The target is a UspA domain-containing protein.

Target sequence: MFQHILIPTDGSELSRKAVAGALDFAKTLGARLTAYTCLEEYPYTPFSEIVVETPQAFKERVEAQAHVVLKDVEDAAVSAGIRCDTDMSCFAVPYMGIIDAAERHGCDVIFMASHGRRGLAGLLLGSETQKVLTHTEIPVIVYR

Starting minibinder sequence: NIDDDDEDGVIIEIEKDENGKWWLYFLMRKNGKKARIVLVVNSLEELEKYGDEIYDAIEKILQ

Computed backbone of the complex, before any changes:
């Protein structure tokens, strides 16, 4: 029986639909959620020495954005009566952050969005979802 | 009527991929609602363990 769902979110419309589905599943299964956002790395560039945005200012901005995204999920979970923890971390590639968060929080399933339609089998996944599947043994639900 | 015949139904497919993972596909339509869920697990044992739970959850969500 699934008890703790990891739901990655980036605030996009697709991820919002996945969050809504994850809340429905959590309610039905009696499970709790951890909502996770992977933070962008600072874009270091050669010869880009003049201050477009400092690493500290970038970090503060992306963290502020992540807090807004995670707050929306947390509020939706409260309204649905679902226990929801939040987490954010910085990784070069999102799938590593997703797996790391699921492991750190003891999630027994990862709930992923699908990037569109492949016919009746519902087949094709985004590259991050495929990478999650090939790098973890945690069960994955893909929602459309 | 035509909508009733077209709207209610369940399609369930099971596949094993080339990496040894098991894919369970649900497409369910009930009461004018629809859900498409894919569960991916690492063995038939996990598929059996979780498959019925996911089916029941989808059915309740569509009620």
């Amino acid at each position: 029986m699934f008890q703790h769902i990891l739901i990655p979110t980036d605030g996009s419309e697709l991820s919002r639909k996945a969050v809504a589905g994850a809340l429905d599943f959590a309610k039905t299964l009696g499970a709790r959620l951890t909502a996770y956002t992977c933070l962008e790395e600072y874009p270091y560039t050669p010869f880009s020495e003049i201050v477009v945005e400092t690493p500290q200012a970038f970090k503060e901005r992306v963290e502020a954005q992540a807090h807004v995204v995670l707050k929306d999920v947390e509020d939706a979970a409260v309204s649905a009566g679902i226990r929801c923890d939040t987490d954010m971390s910085c990784f070069a590639v999102p799938y590593m952050g997703i797996i790391d968060a699921a492991e750190r929080h003891g999630c027994d399933v990862i709930f992923m969005a699908s990037h569109g339609r492949r016919g009746l089998a519902g087949l094709l996944l985004g590259s991050e979802t495929q990478k999650v599947l090939t790098h973890t043994e945690i069960p994955v639900i893909v929602y459309r | 009527n035509i909508d009733d015949d077209d709207e209610d139904g369940v399609i369930i497919e099971i596949e094993k991929d080339e990496n040894g993972k098991w894919w369970l596909y649900f497409l369910m339509r009930k009461n004018g609602k629809k859900a498409r869920i894919v569960l991916v697990v690492n063995s038939l044992e996990e598929l059996e363990k979780y498959g019925d739970e996911i089916y029941d959850a989808i059915e309740k969500i569509l009620q």

Every structure and effect we discuss is computed, with predicted complexes judged at their interface, and none is measured.

## Alanine 57

We begin on the binder's helix, with A to V at position 57. The alanine rests against the target's F25, T28 and L29. The predicted effect is negative, and the design has no reliable placement on the target. Valine adds branching right beside the backbone, and there may be too little room for it.

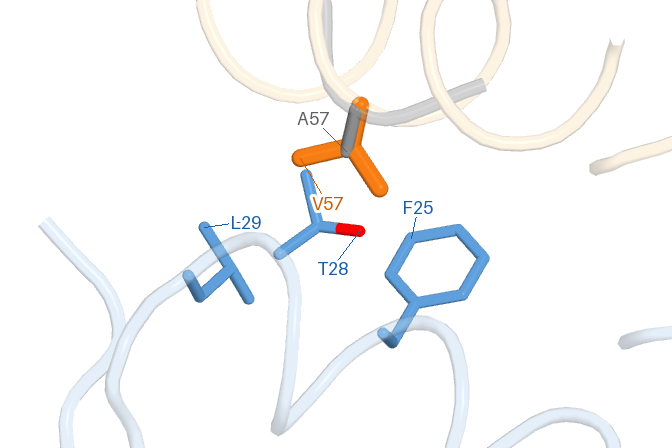
A to V at binder position 57 near target F25, T28 and L29, with the old side chain gray, the new one orange and the target blue. Throughout, dashed lines are the polar contacts of just the one model drawn; the description keeps to bonds found in a majority of the models.

## Tyrosine 50

On the same helix, take Y to M at position 50, where the tyrosine lies against the target's F2. This has a negative predicted effect, leaving the binding arrangement uncertain. Methionine is hydrophobic, but a flexible chain is probably a poor substitute for a flat ring against phenylalanine.

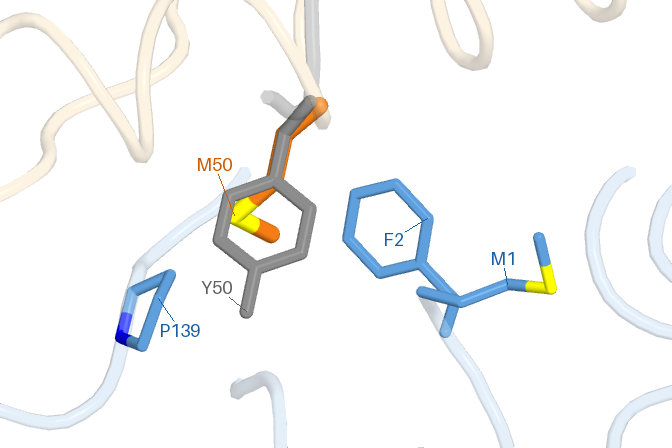
Y to M at binder position 50, with target M1, F2 and P139.

## Leucine 39

The binder's third strand pairs with a target strand, and from there L39 also touches the target's F2. The edit is L to E at position 39. Its predicted effect is negative, and no dependable complex emerges. Burying a carboxylate beside an aromatic ring would cost it its water, which may explain the loss.

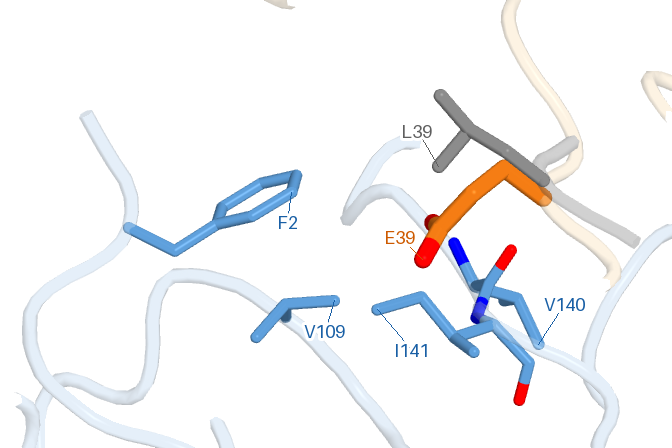
L to E at binder position 39, overlaid on the earlier pose, with target F2, V109, V140 and I141.

## Isoleucine 61

Near the end of the helix, we have I to M at position 61. The isoleucine contacts the target's D24 and F25. The effect is predicted to be negative, with the binder's position unresolved. Since both side chains are hydrophobic, isoleucine's particular shape may be what counts.

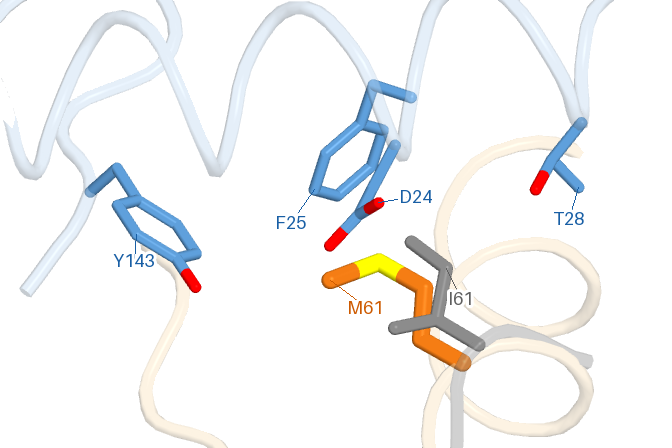
I to M at binder position 61, with target D24, F25, T28 and Y143.

## Back to 57

Now consider A to K at position 57, replacing the methyl group that meets the target's F25, T28 and L29. The prediction gives a negative effect and no trustworthy docking. Lysine brings length and charge to a mostly nonpolar spot. As with valine, crowding is a plausible cause.

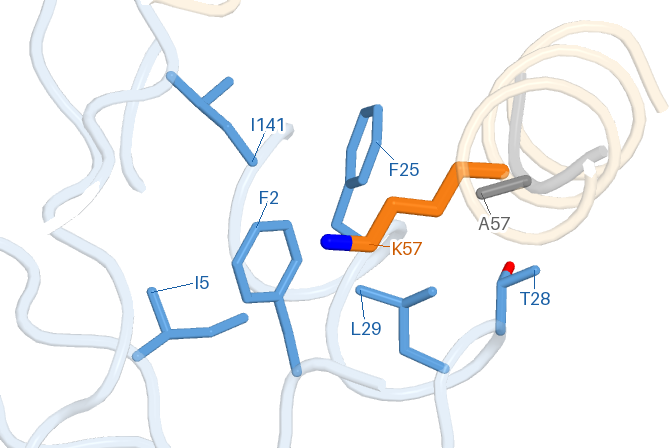
A to K at binder position 57, overlaid on the earlier pose, with target residues including F25, T28 and L29.

## Lysine 21

On the binder's second strand comes K to L at position 21. The lysine leans on the target's L133 and hydrogen bonds to the backbone of L133 and T136. Here the predicted effect is negative, and the complex is poorly defined. Leucine's side chain cannot donate hydrogen bonds, so an anchor is probably lost. We still hold the starting design.

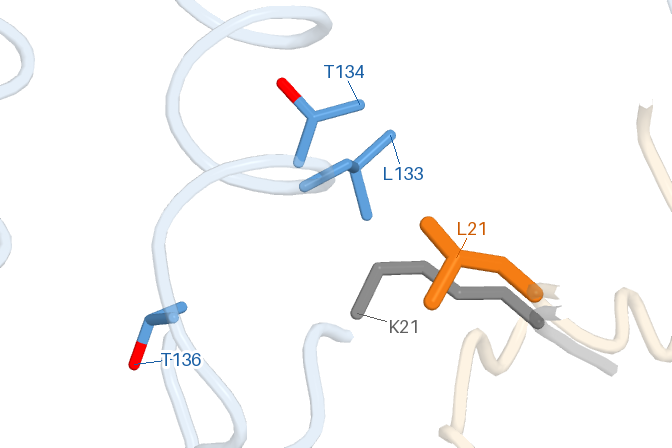
K to L at binder position 21, with target L133, T134 and T136.

## Valine 38

Next is V to T at position 38, in the third strand. The valine's backbone hydrogen bonds to the backbone of the target's V142. The predicted effect is strongly positive, and this becomes the best design so far.

Threonine keeps that pairing and adds a contact with the target's L123. It has valine's strand-friendly branching, with a hydroxyl replacing a methyl. That may suit a partly exposed site beside a target loop, though the contacts do not fully explain so large a gain.

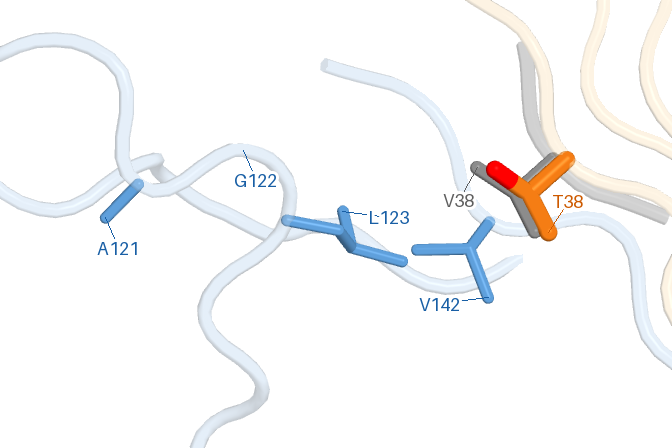
V to T at binder position 38, with target A121, G122, L123 and V142.

## Position 57 alongside T38

With T38 in place, we revisit A to V at position 57. The alanine still meets the target's F25, T28 and L29. We get a strongly negative predicted effect.

Valine touches the same residues, but its neighbors change: the binder's I58 loses the target's F25, and the binder's Y50 trades the target's M1 for P139. The extra bulk seems to nudge the helix out of its seat.

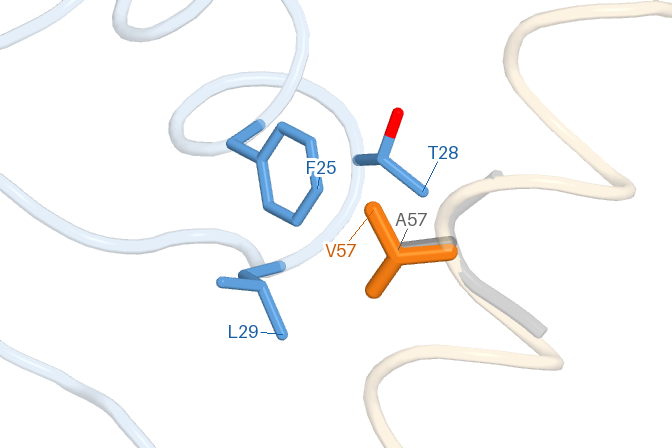
A to V at binder position 57, with target F25, T28 and L29.

## Back to 61

The next design carries I to V at position 61, shortening the side chain that touches the target's D24 and F25. The predicted effect is negative and large, with no convincing bound arrangement. Valine keeps the branching but lacks the reach, while methionine had reach without branching. The site appears to need both.

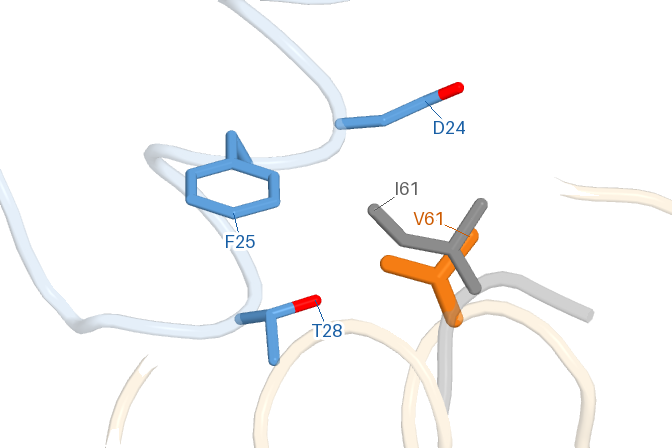
I to V at binder position 61, with target D24, F25 and T28.

## Arginine 36

In the third strand, we turn to R to I at position 36. The arginine pairs with the target's R144 through the backbone and lies against it, bringing like charges close together. The effect is predicted to be sharply negative.

Isoleucine keeps both the pairing and the packing while removing the apparent repulsion, so the contacts do not explain this result. Nearby like charges are not always worth removing.

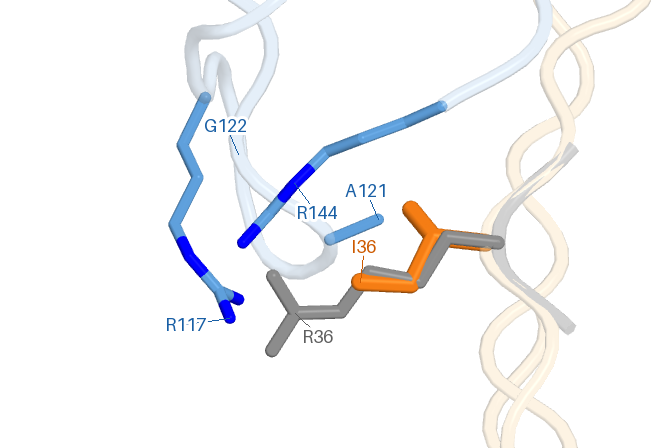
R to I at binder position 36, with target R117, A121, G122 and R144.

## Isoleucine 37

One residue along is I to M at position 37. The isoleucine sits against the target's F25 and Y143. A large negative effect is predicted, and the binder finds no reliable position. Methionine is longer and lacks the branching that favors a strand, so it may fit poorly against these rings.

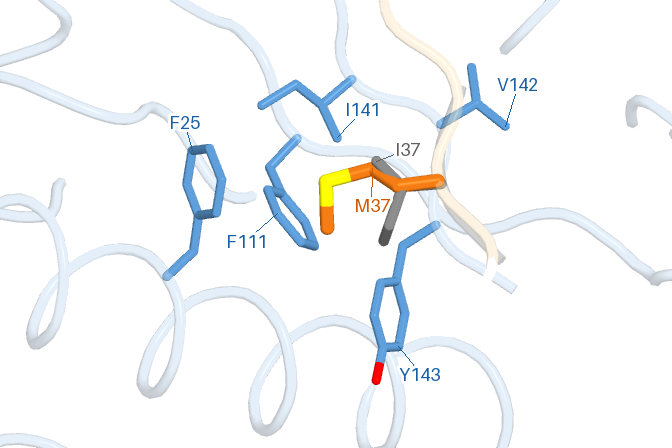
I to M at binder position 37, with target residues including F25 and Y143.

## Tryptophan 23

Over on the second strand, consider W to H at position 23. The tryptophan covers the target's L125 and L133. The predicted effect is strongly negative, and the docking becomes uncertain. Histidine is smaller and more polar, and probably cannot cover those leucines as well.

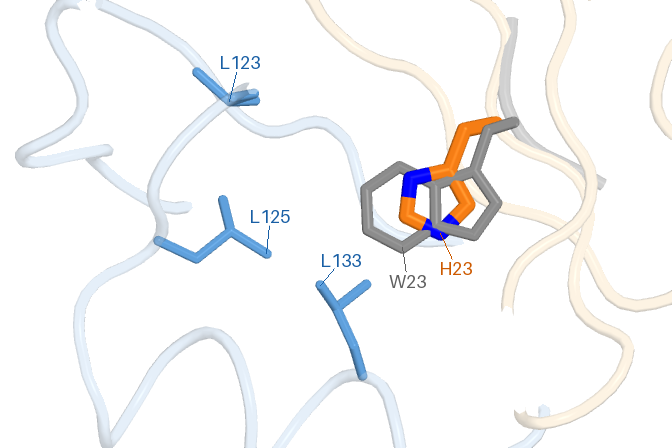
W to H at binder position 23, with target L123, L125 and L133.

## Tyrosine 25

On the same strand comes Y to D at position 25. In the best design so far, this binder tyrosine only grazes the target's L123. The predicted effect is positive, so D25 is carried forward with T38.

The aspartate lightly brushes the target's G119, L120 and R144, and the binder's W23 gains a contact with L123. Removing the ring may let that target loop settle closer. A negative charge near R144 could also help, although no salt bridge is seen.

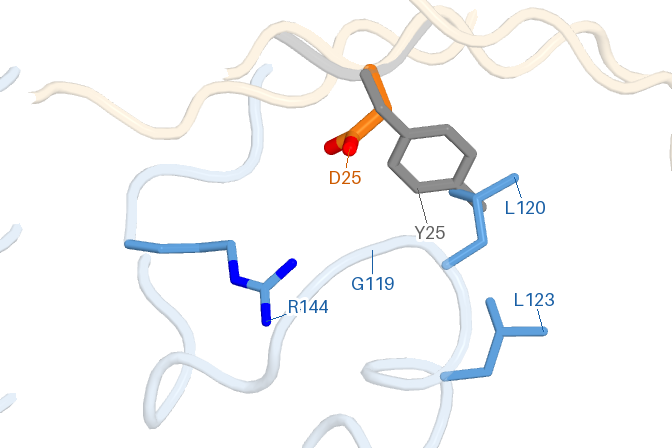
Y to D at binder position 25, with target G119, L120, L123 and R144.

## Back to 21

We now take K to Y at position 21. The lysine still touches the target's L133 and bonds to the backbone at L133 and T136. This edit's predicted effect is heavily negative, with no credible placement of the binder. Tyrosine can donate a hydrogen bond, but its rigid ring probably cannot put the donor where lysine does.

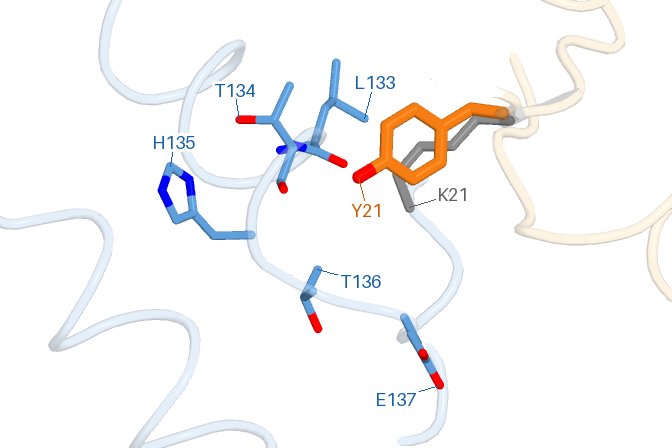
K to Y at binder position 21, overlaid on the earlier pose, with target L133 through E137.

## Staying at 21

What about K to R at position 21, replacing the same lysine and its bonds to the backbone of the target's L133 and T136? The predicted effect is strongly negative.

Arginine keeps those bonds, still touches L133, and even adds a bond to the backbone of the target's I138. The contacts therefore do not account for the loss. Taken with leucine and tyrosine, it suggests a site that fits lysine's slim chain and compact charged tip.

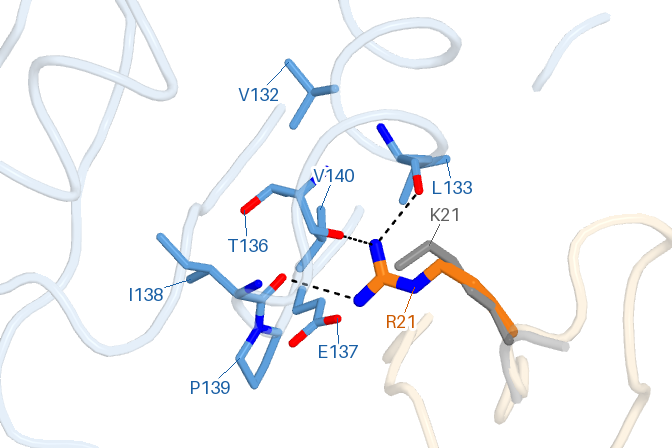
K to R at binder position 21, with target residues including L133, T136 and I138.

## Glutamate 53

Back on the helix, the edit is E to Y at position 53. The glutamate touches the target's M1 and L29 and hydrogen bonds to the backbone of F2. The prediction shows a large negative effect.

Tyrosine retains only the M1 contact. The binder's L39 also loses the target's F2, while Y50 picks up P139. Glutamate probably helps pin the target's N-terminus in place, a job the bulky ring does not take over.

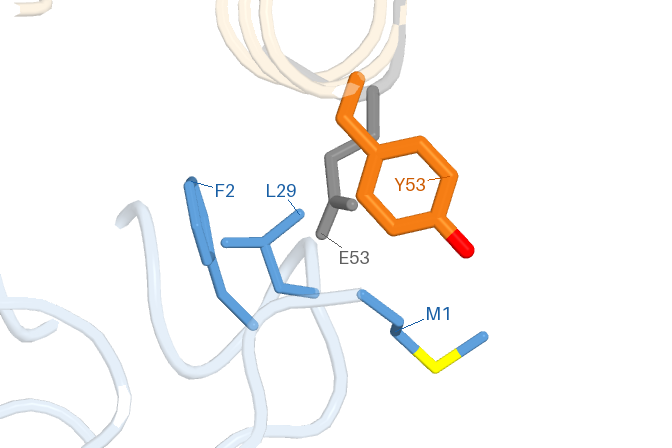
E to Y at binder position 53, with target M1, F2 and L29.

## Isoleucine 54

Next door is I to V at position 54. This isoleucine reaches the target's F2, F25 and I141. The predicted effect comes out negative. Valine touches only F25, so removing a single carbon likely leaves a gap in this hydrophobic cluster.

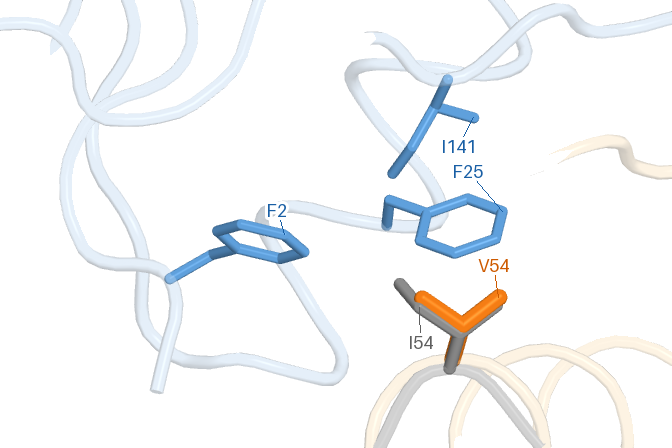
I to V at binder position 54, with target F2, F25 and I141.

## Back to 37

In the third strand, we look at I to V at position 37, where isoleucine contacts the target's F25 and Y143. The effect is predicted to be positive, and V37 joins D25 and T38 in the best design so far.

Valine keeps both contacts, and the binder's A57 loses touch with the target's T28, so added contact does not explain the gain. Given the methionine result, a short, branched side chain may simply fit more comfortably.

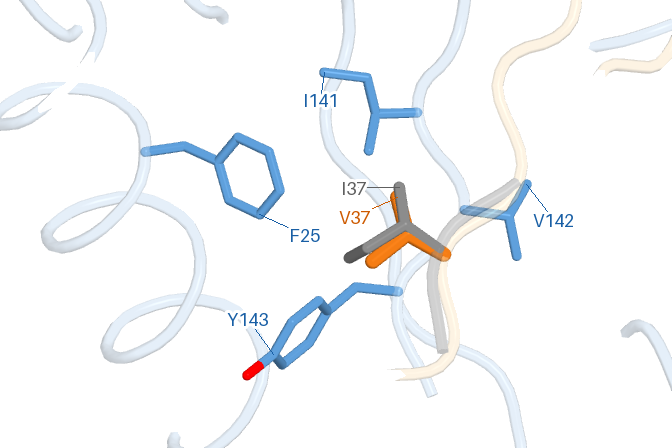
I to V at binder position 37, with target F25, I141, V142 and Y143.

## Position 57 alongside V37

On this background, we try A to V at position 57. The alanine now touches just the target's F25 and L29. The predicted effect is strongly negative.

Valine regains T28, but the binder's E53 loses the target's L29 and its bond to F2, and the binder's I54 loses I141. As in the other designs edited here, anything tried that is larger than alanine seems to unseat the helix.

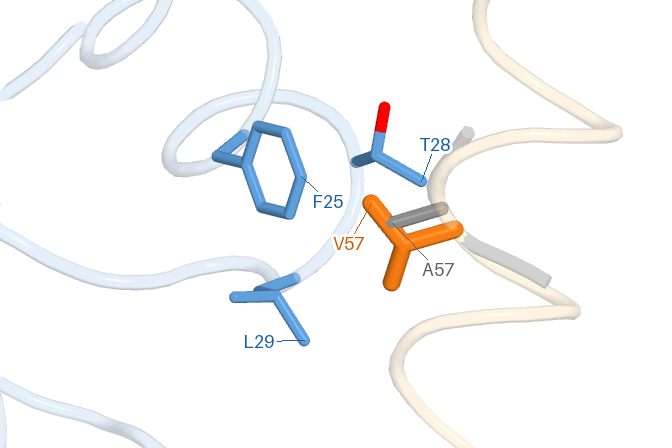
A to V at binder position 57, with target F25, T28 and L29.

## What this target wants

The best design overall combines Y to D at position 25, I to V at position 37 and V to T at position 38. It is predicted to be far better than the start, with a confidently modelled interface.

Final sequence: NIDDDDEDGVIIEIEKDENGKWWLDFLMRKNGKKARVTLVVNSLEELEKYGDEIYDAIEKILQ

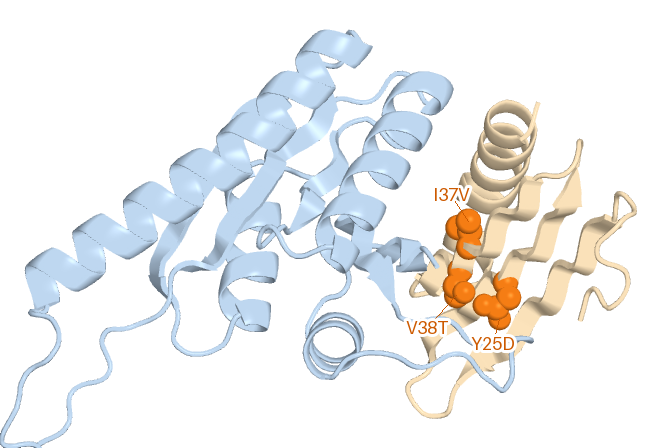
The final complex, with the target pale blue, the binder pale orange and the side chains that differ from the start as orange spheres.

The predictions favor a binder strand that pairs through its backbone, with positions 36, 38 and 40 meeting the target's R144, V142 and V140. Along it, they prefer arginine to isoleucine at 36, a compact branched valine at 37, threonine at 38 and a hydrophobic leucine at 39.

They also favor a helix seated closely over the target's F2, F25 and L29. That means an aromatic ring at binder position 50, glutamate at 53 to bond with F2's backbone, isoleucine's full reach at 54 and 61, and a small alanine at 57.

On the binder's second strand, the preference is for lysine at 21 to bond with the backbone of the target's L133 and T136, tryptophan at 23 to cover L125 and L133, and a small aspartate at 25 beside the target's loop.

The predictions argue against bulk at 57, charge at 39, methionine in place of the rings or branched residues tested, and shrinking 23, 54 or 61. Even an edit that adds a hydrogen bond or removes a like charge can fare worse, so judge each by how the whole interface responds.